# Designing a minibinder against a RusA family endodeoxyribonuclease

The target was a RusA family crossover junction endodeoxyribonuclease from Lactobacillaceae, with this sequence: MKLAFDIEPVQQARPRATRLGKSIRLYDPIDVKNFKLQLKYLAKAKRIKPFDDSIEVSLKFYRKVQASVSHVEHDRRVSGIHRPVVKPDVDNYVKATLDALNGIIWKDDAQIVTLHASKYYSDHPRIEMEVEVLK

The starting design was a 79-residue minibinder: QEEIPEENLGFFTRTFRLPDGRTLQFLFIRDKVTGKILEIRVGDDDGDSLEIERDPPRTYREAVEEAIEAFAAFLKELQ

Backbone model:
Amino acid sequence: MKLAFDIEPVQQARPRATRLGKSIRLYDPIDVKNFKLQLKYLAKAKRIKPFDDSIEVSLKFYRKVQASVSHVEHDRRVSGIHRPVVKPDVDNYVKATLDALNGIIWKDDAQIVTLHASKYYSDHPRIEMEVEVLK
Amino acid sequence: QEEIPEENLGFFTRTFRLPDGRTLQFLFIRDKVTGKILEIRVGDDDGDSLEIERDPPRTYREAVEEAIEAFAAFLKELQ
Repeated sequence: MKLAFDIEPVQQARPRATRLGKSIRLYDPIDVKNFKLQLKYLAKAKRIKPFDDSIEVSLKFYRKVQASVSHVEHDRRVSGIHRPVVKPDVDNYVKATLDALNGIIWKDDAQIVTLHASKYYSDHPRIEMEVEVLK
Repeated sequence: QEEIPEENLGFFTRTFRLPDGRTLQFLFIRDKVTGKILEIRVGDDDGDSLEIERDPPRTYREAVEEAIEAFAAFLKELQ
């Protein structure tokens, strides 16, 4: 099954700590929280019955090209000749995305027995996902 | 979940700076075609946030006013 989410990828950031009354709370930064909520809504709108078997997941993260590059470099990036070699790291994109999709596209992340992830540049920021049942 | 077409889903953020120097950030989830607000998340710089799931329909102004009031009440309960 091939899916696309029209959202700019966001990395899982280190949780922040704050004092709330008499305790210390750990929390995601607001941009991470907002990304996850948006992705949850996009995923729910797909109206997919959650996978409940062993699955292979492939993720492609498409981020914006930096505004500071030349037109020639911009074109090389969007064509895929030059891939992102800057932060965010691809594993942090994966963490935030899987956290948001858990219980919606599949019942539990533990079902993912094989995971592929790649990051790219695009003028159309998005997350592409392929899910395949492994029997 | 709301019965709106996927292509109608819209997301936008607004940031308000309060007189005491705190910043509130809003995320609105809406039907882009009708303008109805489906859900609001409001949070502050301290990492507290509140998700307000409201059944439609909501106007933008109504949703903002209710979210600010609900968030203020939420913060009082945490203290």

The site lay mainly on the target's helical stretch from Ile30 to Lys46. There, the nonpolar side chains of Ile30, Leu37, Leu42 and Ala45 were interspersed with Tyr41, the amides of Asn34 and Gln38, and several lysines. Strand residues, including Arg16 and Leu20, and loop residues, including Asp6 and Arg47, completed it.

All structures and binding outcomes here were computed by a prediction model, and none was measured. Each step was compared with its parent, the best design up to that point. The starting design had no reliably predicted position on the target.

## Step 1: serine in place of Gly43

In this binder, serine in place of Gly43 reduced predicted binding. The edit added a small polar side chain to the third strand. Neither version docked convincingly, so contacts could not explain the loss, and the starting design remained the parent.

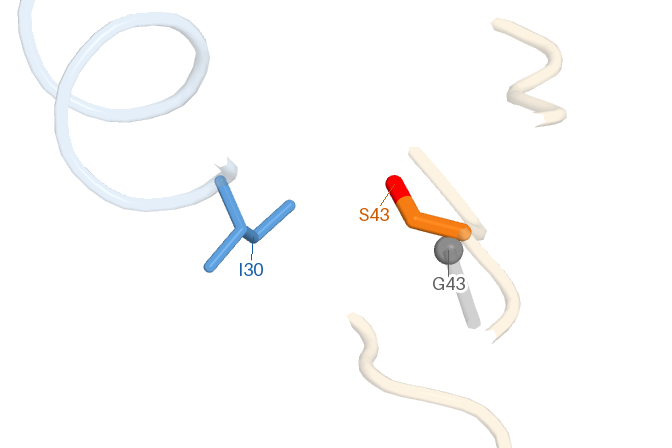
Serine in place of binder Gly43 near target Ile30, with the old residue gray, the new one orange and target residues blue, as in every close-up. Each close-up shows one of several predicted models, with close polar atoms joined by dashes; the text counts only contacts that most of the models share.

## Step 2: phenylalanine in place of Leu9

With phenylalanine in place of Leu9, the predicted affinity was lower. An aromatic ring on the first strand offered more nonpolar surface, but the binder's placement stayed uncertain. Leucine was retained.

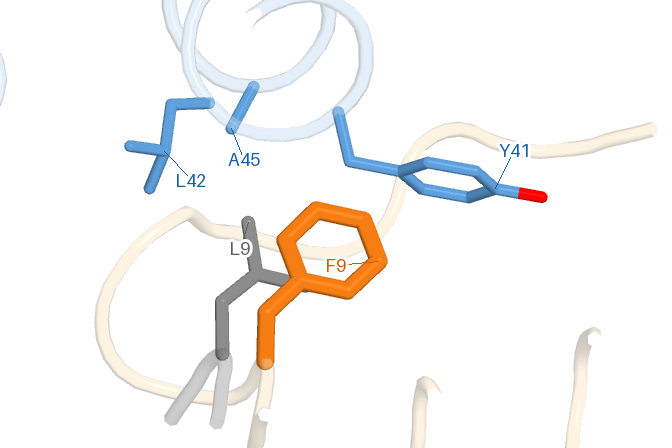
Phenylalanine in place of binder Leu9, with target Tyr41, Leu42 and Ala45.

## Step 3: tryptophan in place of Phe11, alanine in place of Thr13, isoleucine in place of Leu78

This triple variant performed worse than the parent in the model and was dropped. It enlarged one first-strand side chain, trimmed another and put a β-branched residue in the helix. With no trustworthy complex to inspect, the cause was unclear.

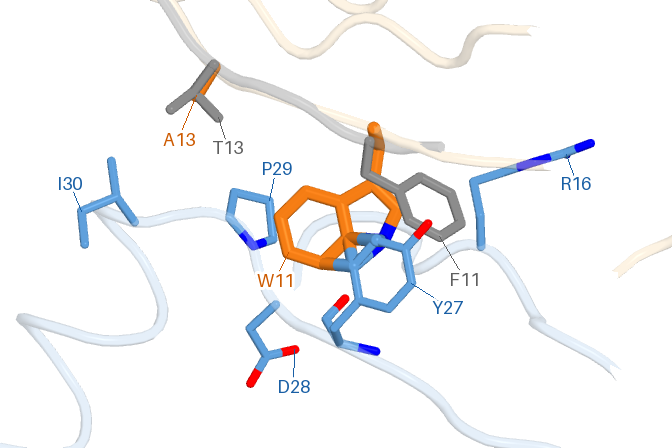
Tryptophan in place of Phe11 and alanine in place of Thr13, with the old binder overlaid on the new pose near target Arg16, Tyr27 and Ile30.

## Step 4: methionine in place of Ile29, glutamate in place of Asp46

Per the model, these two edits probably lowered affinity. Both lengthened a side chain while preserving its general character, one on the second strand and one in a loop. No dependable interface emerged, and neither was kept.

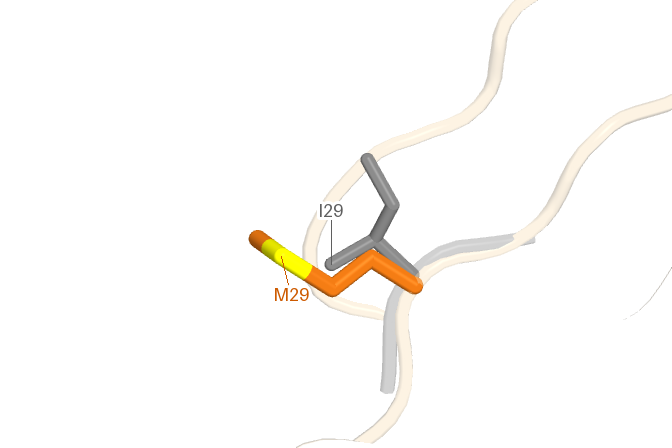
Methionine in place of Ile29, with the old binder overlaid on the new pose and no target residue near enough to draw.

## Step 5: threonine in place of Leu27, tryptophan in place of Gly47

The pair appeared detrimental to predicted binding. The second strand lost nonpolar surface and the fourth gained a bulky ring, but the docking was again too uncertain to interpret. The parent was unchanged.

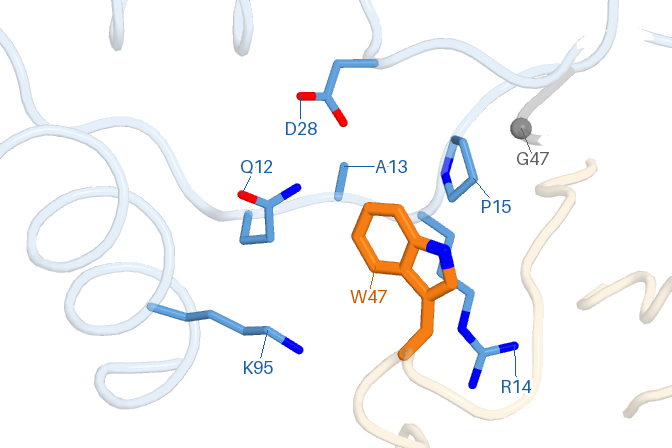
Tryptophan in place of Gly47, with the old binder overlaid on the new pose near target Arg14, Pro15, Asp28 and Lys95.

## Step 6: valine in place of Ile4, leucine in place of Arg41

Together, these edits greatly boosted predicted binding, and the variant became the parent. The binder now had a well-defined position. Leu41, on its third strand, packed against target Ile30, Lys33 and Asn34, while Val4, in the N-terminal loop, only grazed target Ala45. Binder Leu9, Phe11 and Ile29 gathered around target Tyr41.

Leucine could cover the target's Ile30 and the hydrocarbon part of Lys33, whereas arginine would have brought a positive charge close to that lysine. This made position 41 the likelier source of the gain, although the two edits were not tested separately.

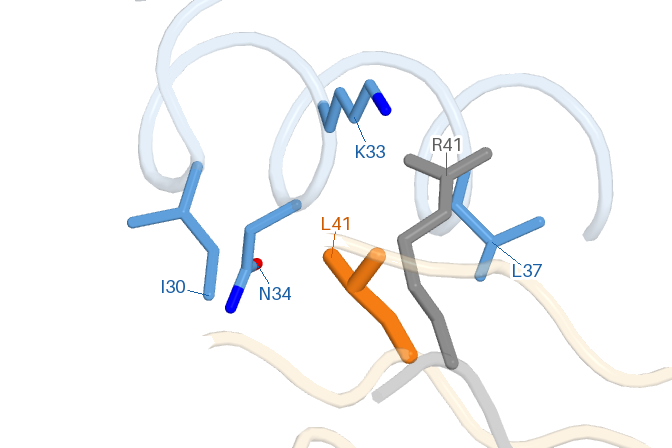
Leucine in place of binder Arg41, with target Ile30, Lys33, Asn34 and Leu37.

## Step 7: proline in place of Thr23, arginine in place of Pro56

After these edits, the modelled affinity was lower, and both were discarded. Neither position touched the target consistently, before or after, and binder Ser49 even gained packing on target Lys33. The contacts did not explain the decline. Proline removes a backbone hydrogen-bond donor, so it may have disturbed the second strand.

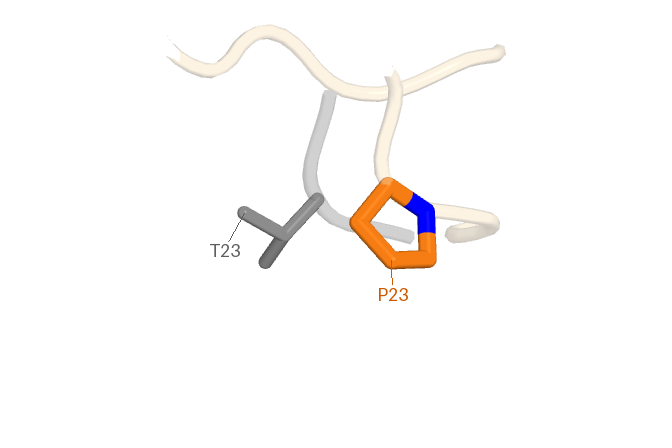
Proline in place of binder Thr23, with no target residue near enough to draw.

## Step 8: alanine in place of Glu77

The alanine variant performed about on par with the parent in the prediction. This helix position made no lasting contact with the target as either residue, which fitted the neutral result. The parent kept its glutamate.

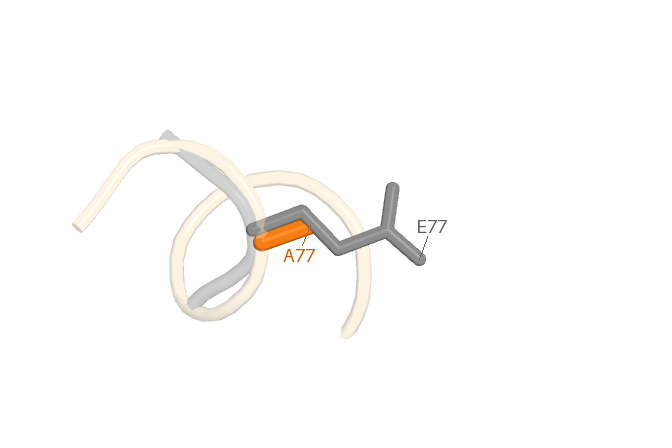
Alanine in place of Glu77, with the old binder overlaid on the new pose and no target residue in range.

## Step 9: glutamine in place of Ile29, methionine in place of Leu38, alanine in place of Glu53

Per the model, this combination probably lowered affinity by a large margin, and it was rejected. In the parent, Ile29 packed on target Leu37 and Tyr41, while Leu38 and Glu53 brushed that tyrosine. The variant no longer docked reliably. Setting a polar amide against a nonpolar patch was a plausible cause, but all three edits altered the tyrosine's surroundings.

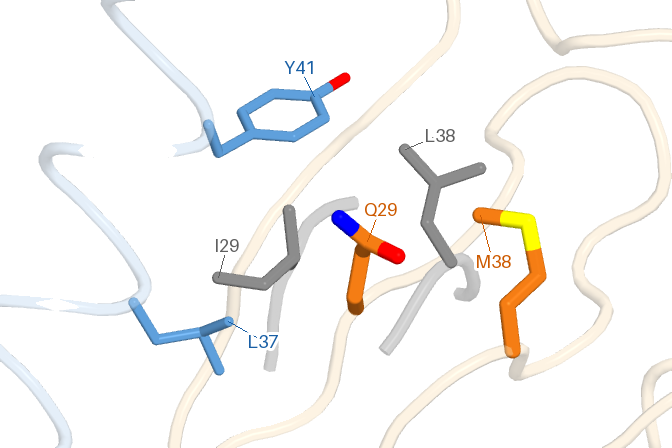
Glutamine in place of Ile29 and methionine in place of Leu38, with target Leu37 and Tyr41.

## Step 10: leucine in place of Phe11, tyrosine in place of Leu41

These edits appeared severely detrimental to predicted binding and were not kept. Phe11 had lain against target Gln38, Tyr41 and Leu42, and Leu41 against target Ile30, Lys33 and Asn34. With both changed, the defined binding mode disappeared. Leucine may have covered too little of the first patch, or tyrosine may have crowded the second.

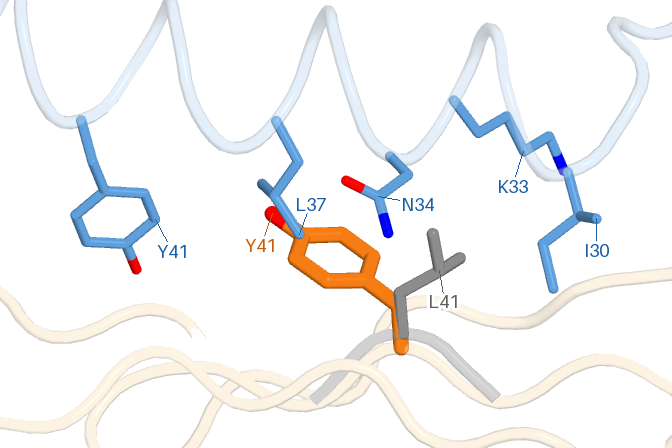
Tyrosine in place of binder Leu41, overlaid on the earlier pose with target Ile30, Lys33, Asn34, Leu37 and Tyr41.

## Step 11: methionine in place of Leu9, methionine in place of Gln25, serine in place of Glu51

In this binder, the three edits sharply reduced predicted binding, so the parent stood. Leu9 had packed on target Tyr41. Gln25 had only skimmed target Ile30, as Glu51 had Lys33 and Leu37. The variant's position was uncertain. A more flexible side chain at position 9 might have loosened the packing, though no edit could be singled out.

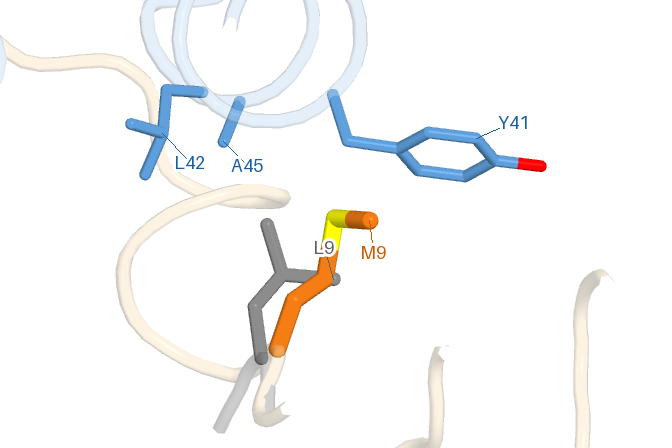
Methionine in place of binder Leu9, overlaid on the earlier pose with target Tyr41, Leu42 and Ala45.

## Step 12: proline in place of Glu2, methionine in place of Leu27, valine in place of Ile29

After these edits, the predicted affinity was higher, and all three were carried forward. Position 2 stayed clear of the target. Leu27 had packed on target Asn34 and Gln38, whereas Met27 lay on Ile30 and Asn34. Val29 preserved the isoleucine's contacts with target Leu37 and Tyr41.

Elsewhere, binder Glu6 and Leu9 gained packing on target Leu42, and Ser49 formed a backbone hydrogen bond with target Lys33. The smaller valine and flexible methionine may have let the sheet settle more closely on the helix.

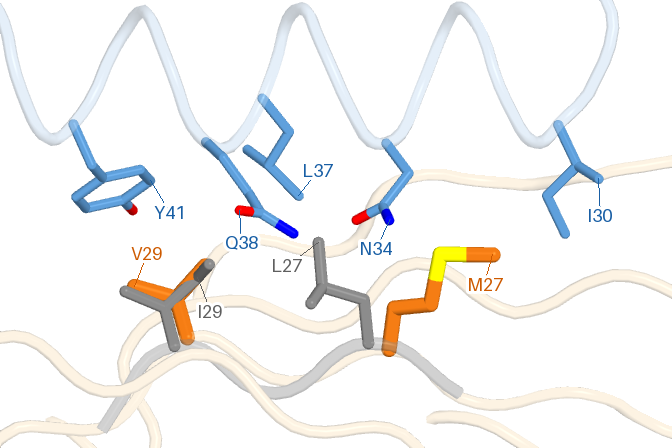
Methionine in place of Leu27 and valine in place of Ile29, with target Ile30, Asn34, Leu37, Gln38 and Tyr41.

## Step 13: tyrosine in place of Glu3

The tyrosine variant performed better than the parent in the model and replaced it. Glu3, in the N-terminal loop, had made only glancing contact with target Arg47. Tyr3 packed on target Ala45 and Arg47 and hydrogen-bonded to the backbone of Ala45. This single edit suggested that the end of the target helix suited a ring with a polar tip better than a loosely placed opposite charge.

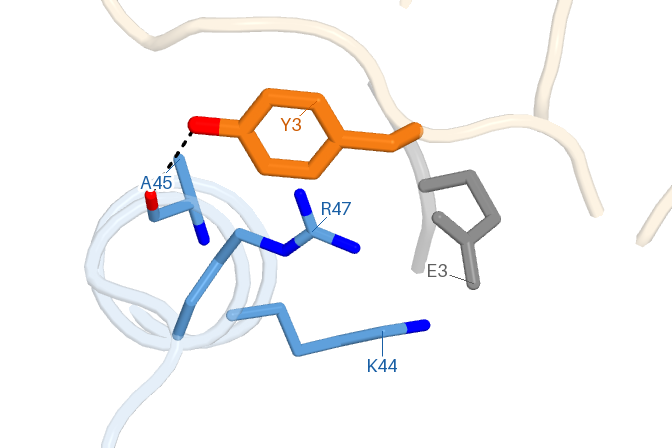
Tyrosine in place of binder Glu3, with target Lys44, Ala45 and Arg47.

## Step 14: arginine in place of Gln1, phenylalanine in place of Leu38

Per the model, this pair probably lowered affinity substantially, and it was dropped. Both positions kept their contact with target Tyr41, faint at position 1 and closer at 38, but the surrounding packing shifted. Binder Glu6 lost target Leu42, Val29 lost Leu37, and Met27 moved from Ile30 to Leu37. Binder Gln25 and Ser49 picked up target Ile30 and Lys33, respectively. The larger ring may have displaced the sheet, although extra positive charge near a lysine-rich helix could also have contributed.

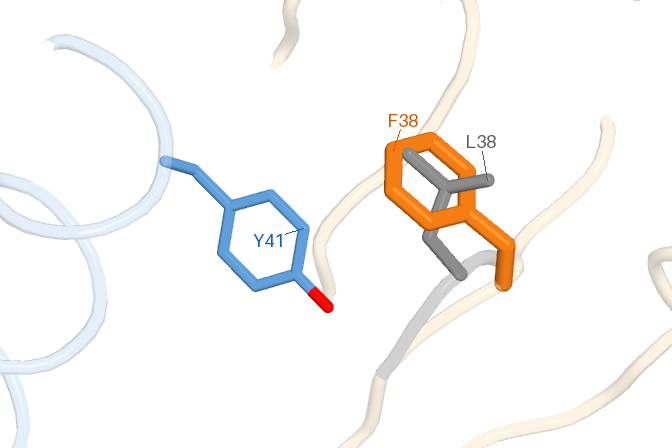
Phenylalanine in place of binder Leu38, with target Tyr41.

## Step 15: aspartate in place of Leu41

Aspartate appeared strongly detrimental to predicted binding, and leucine stayed. Asp41 formed a salt bridge with target Lys33 but gave up the leucine's packing on Ile30, Lys33 and Asn34. Binder Glu53 also gained a salt bridge with target Lys44, and Gln25 packed on target Ile30. These gains apparently could not repay the lost nonpolar cover and the cost of drawing a carboxylate away from water.

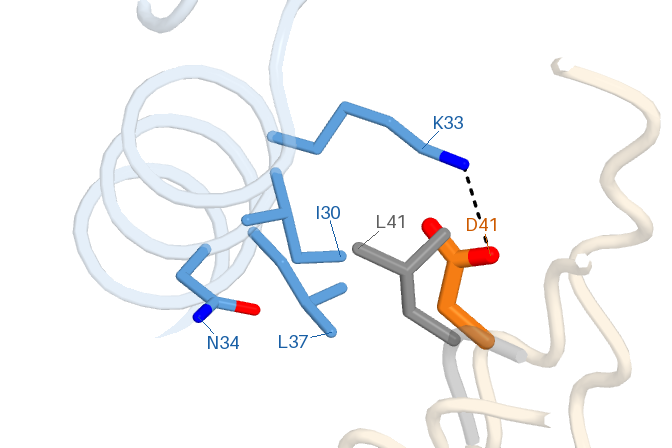
Aspartate in place of binder Leu41, with target Ile30, Lys33, Asn34 and Leu37.

## Step 16: histidine in place of Met27, threonine in place of Glu51

In this binder, the two edits boosted predicted binding and were kept. His27 retained the methionine's packing on target Ile30 and Asn34 and added a hydrogen bond to Asn34. Glu51, on the fourth strand, had lightly touched target Leu37 and Lys40, while Thr51 made no consistent contact. Histidine plausibly suited a spot that was partly nonpolar and partly amide, but the threonine's share was unresolved.

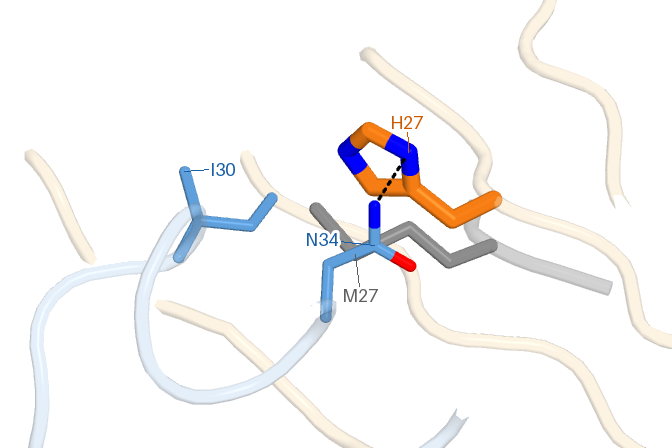
Histidine in place of binder Met27, with target Ile30 and Asn34.

## The resulting design

The variant from step 16 was the best overall, with a confidently modelled interface and far better predicted binding than the start. It carried Pro2, Tyr3, Val4, His27, Val29, Leu41 and Thr51: QPYVPEENLGFFTRTFRLPDGRTLQFHFVRDKVTGKILEILVGDDDGDSLTIERDPPRTYREAVEEAIEAFAAFLKELQ

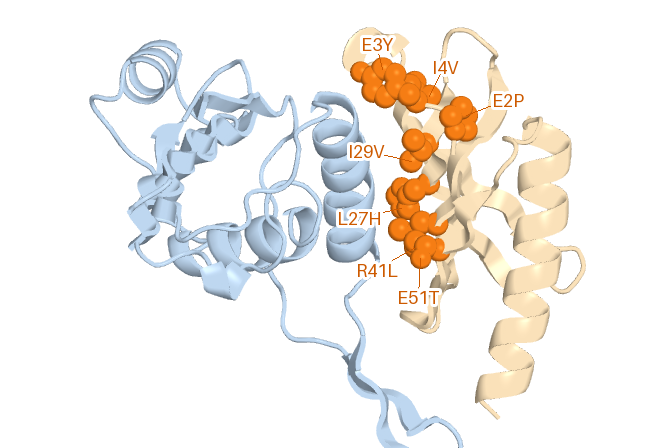
The whole final complex, with the target pale blue, the binder pale orange and side chains that differ from the start as orange spheres.

## What this target wants from a binder

The predictions favored a largely nonpolar sheet face laid along the target helix. Binder Leu9, Phe11, Val29 and Leu38 surrounded target Tyr41, with the first two also covering Leu42 and the valine covering Leu37. At binder position 41, a medium aliphatic side chain was favored against target Ile30, Lys33 and Asn34.

Polar groups were favored where they accompanied packing, as with binder Tyr3 at target Ala45 and His27 at target Asn34. Unedited binder residues supplied more of these contacts: Glu39 paired with target Lys40 and hydrogen-bonded to Tyr41, Glu6 paired with Lys46 despite lying near Asp6, and Ser49 hydrogen-bonded to Lys33. Beyond the helix, binder Asp46 made a backbone hydrogen bond with target Arg16, and Leu78 packed on Leu20.

The clearest thing to avoid, according to the predictions, was trading the packing at binder position 41 for a salt bridge. Variants with glutamine at 29, leucine at 11, methionine at 9, or an aromatic ring at 38 or 41 also fared much worse in the model, though each carried other edits, which made those warnings less certain.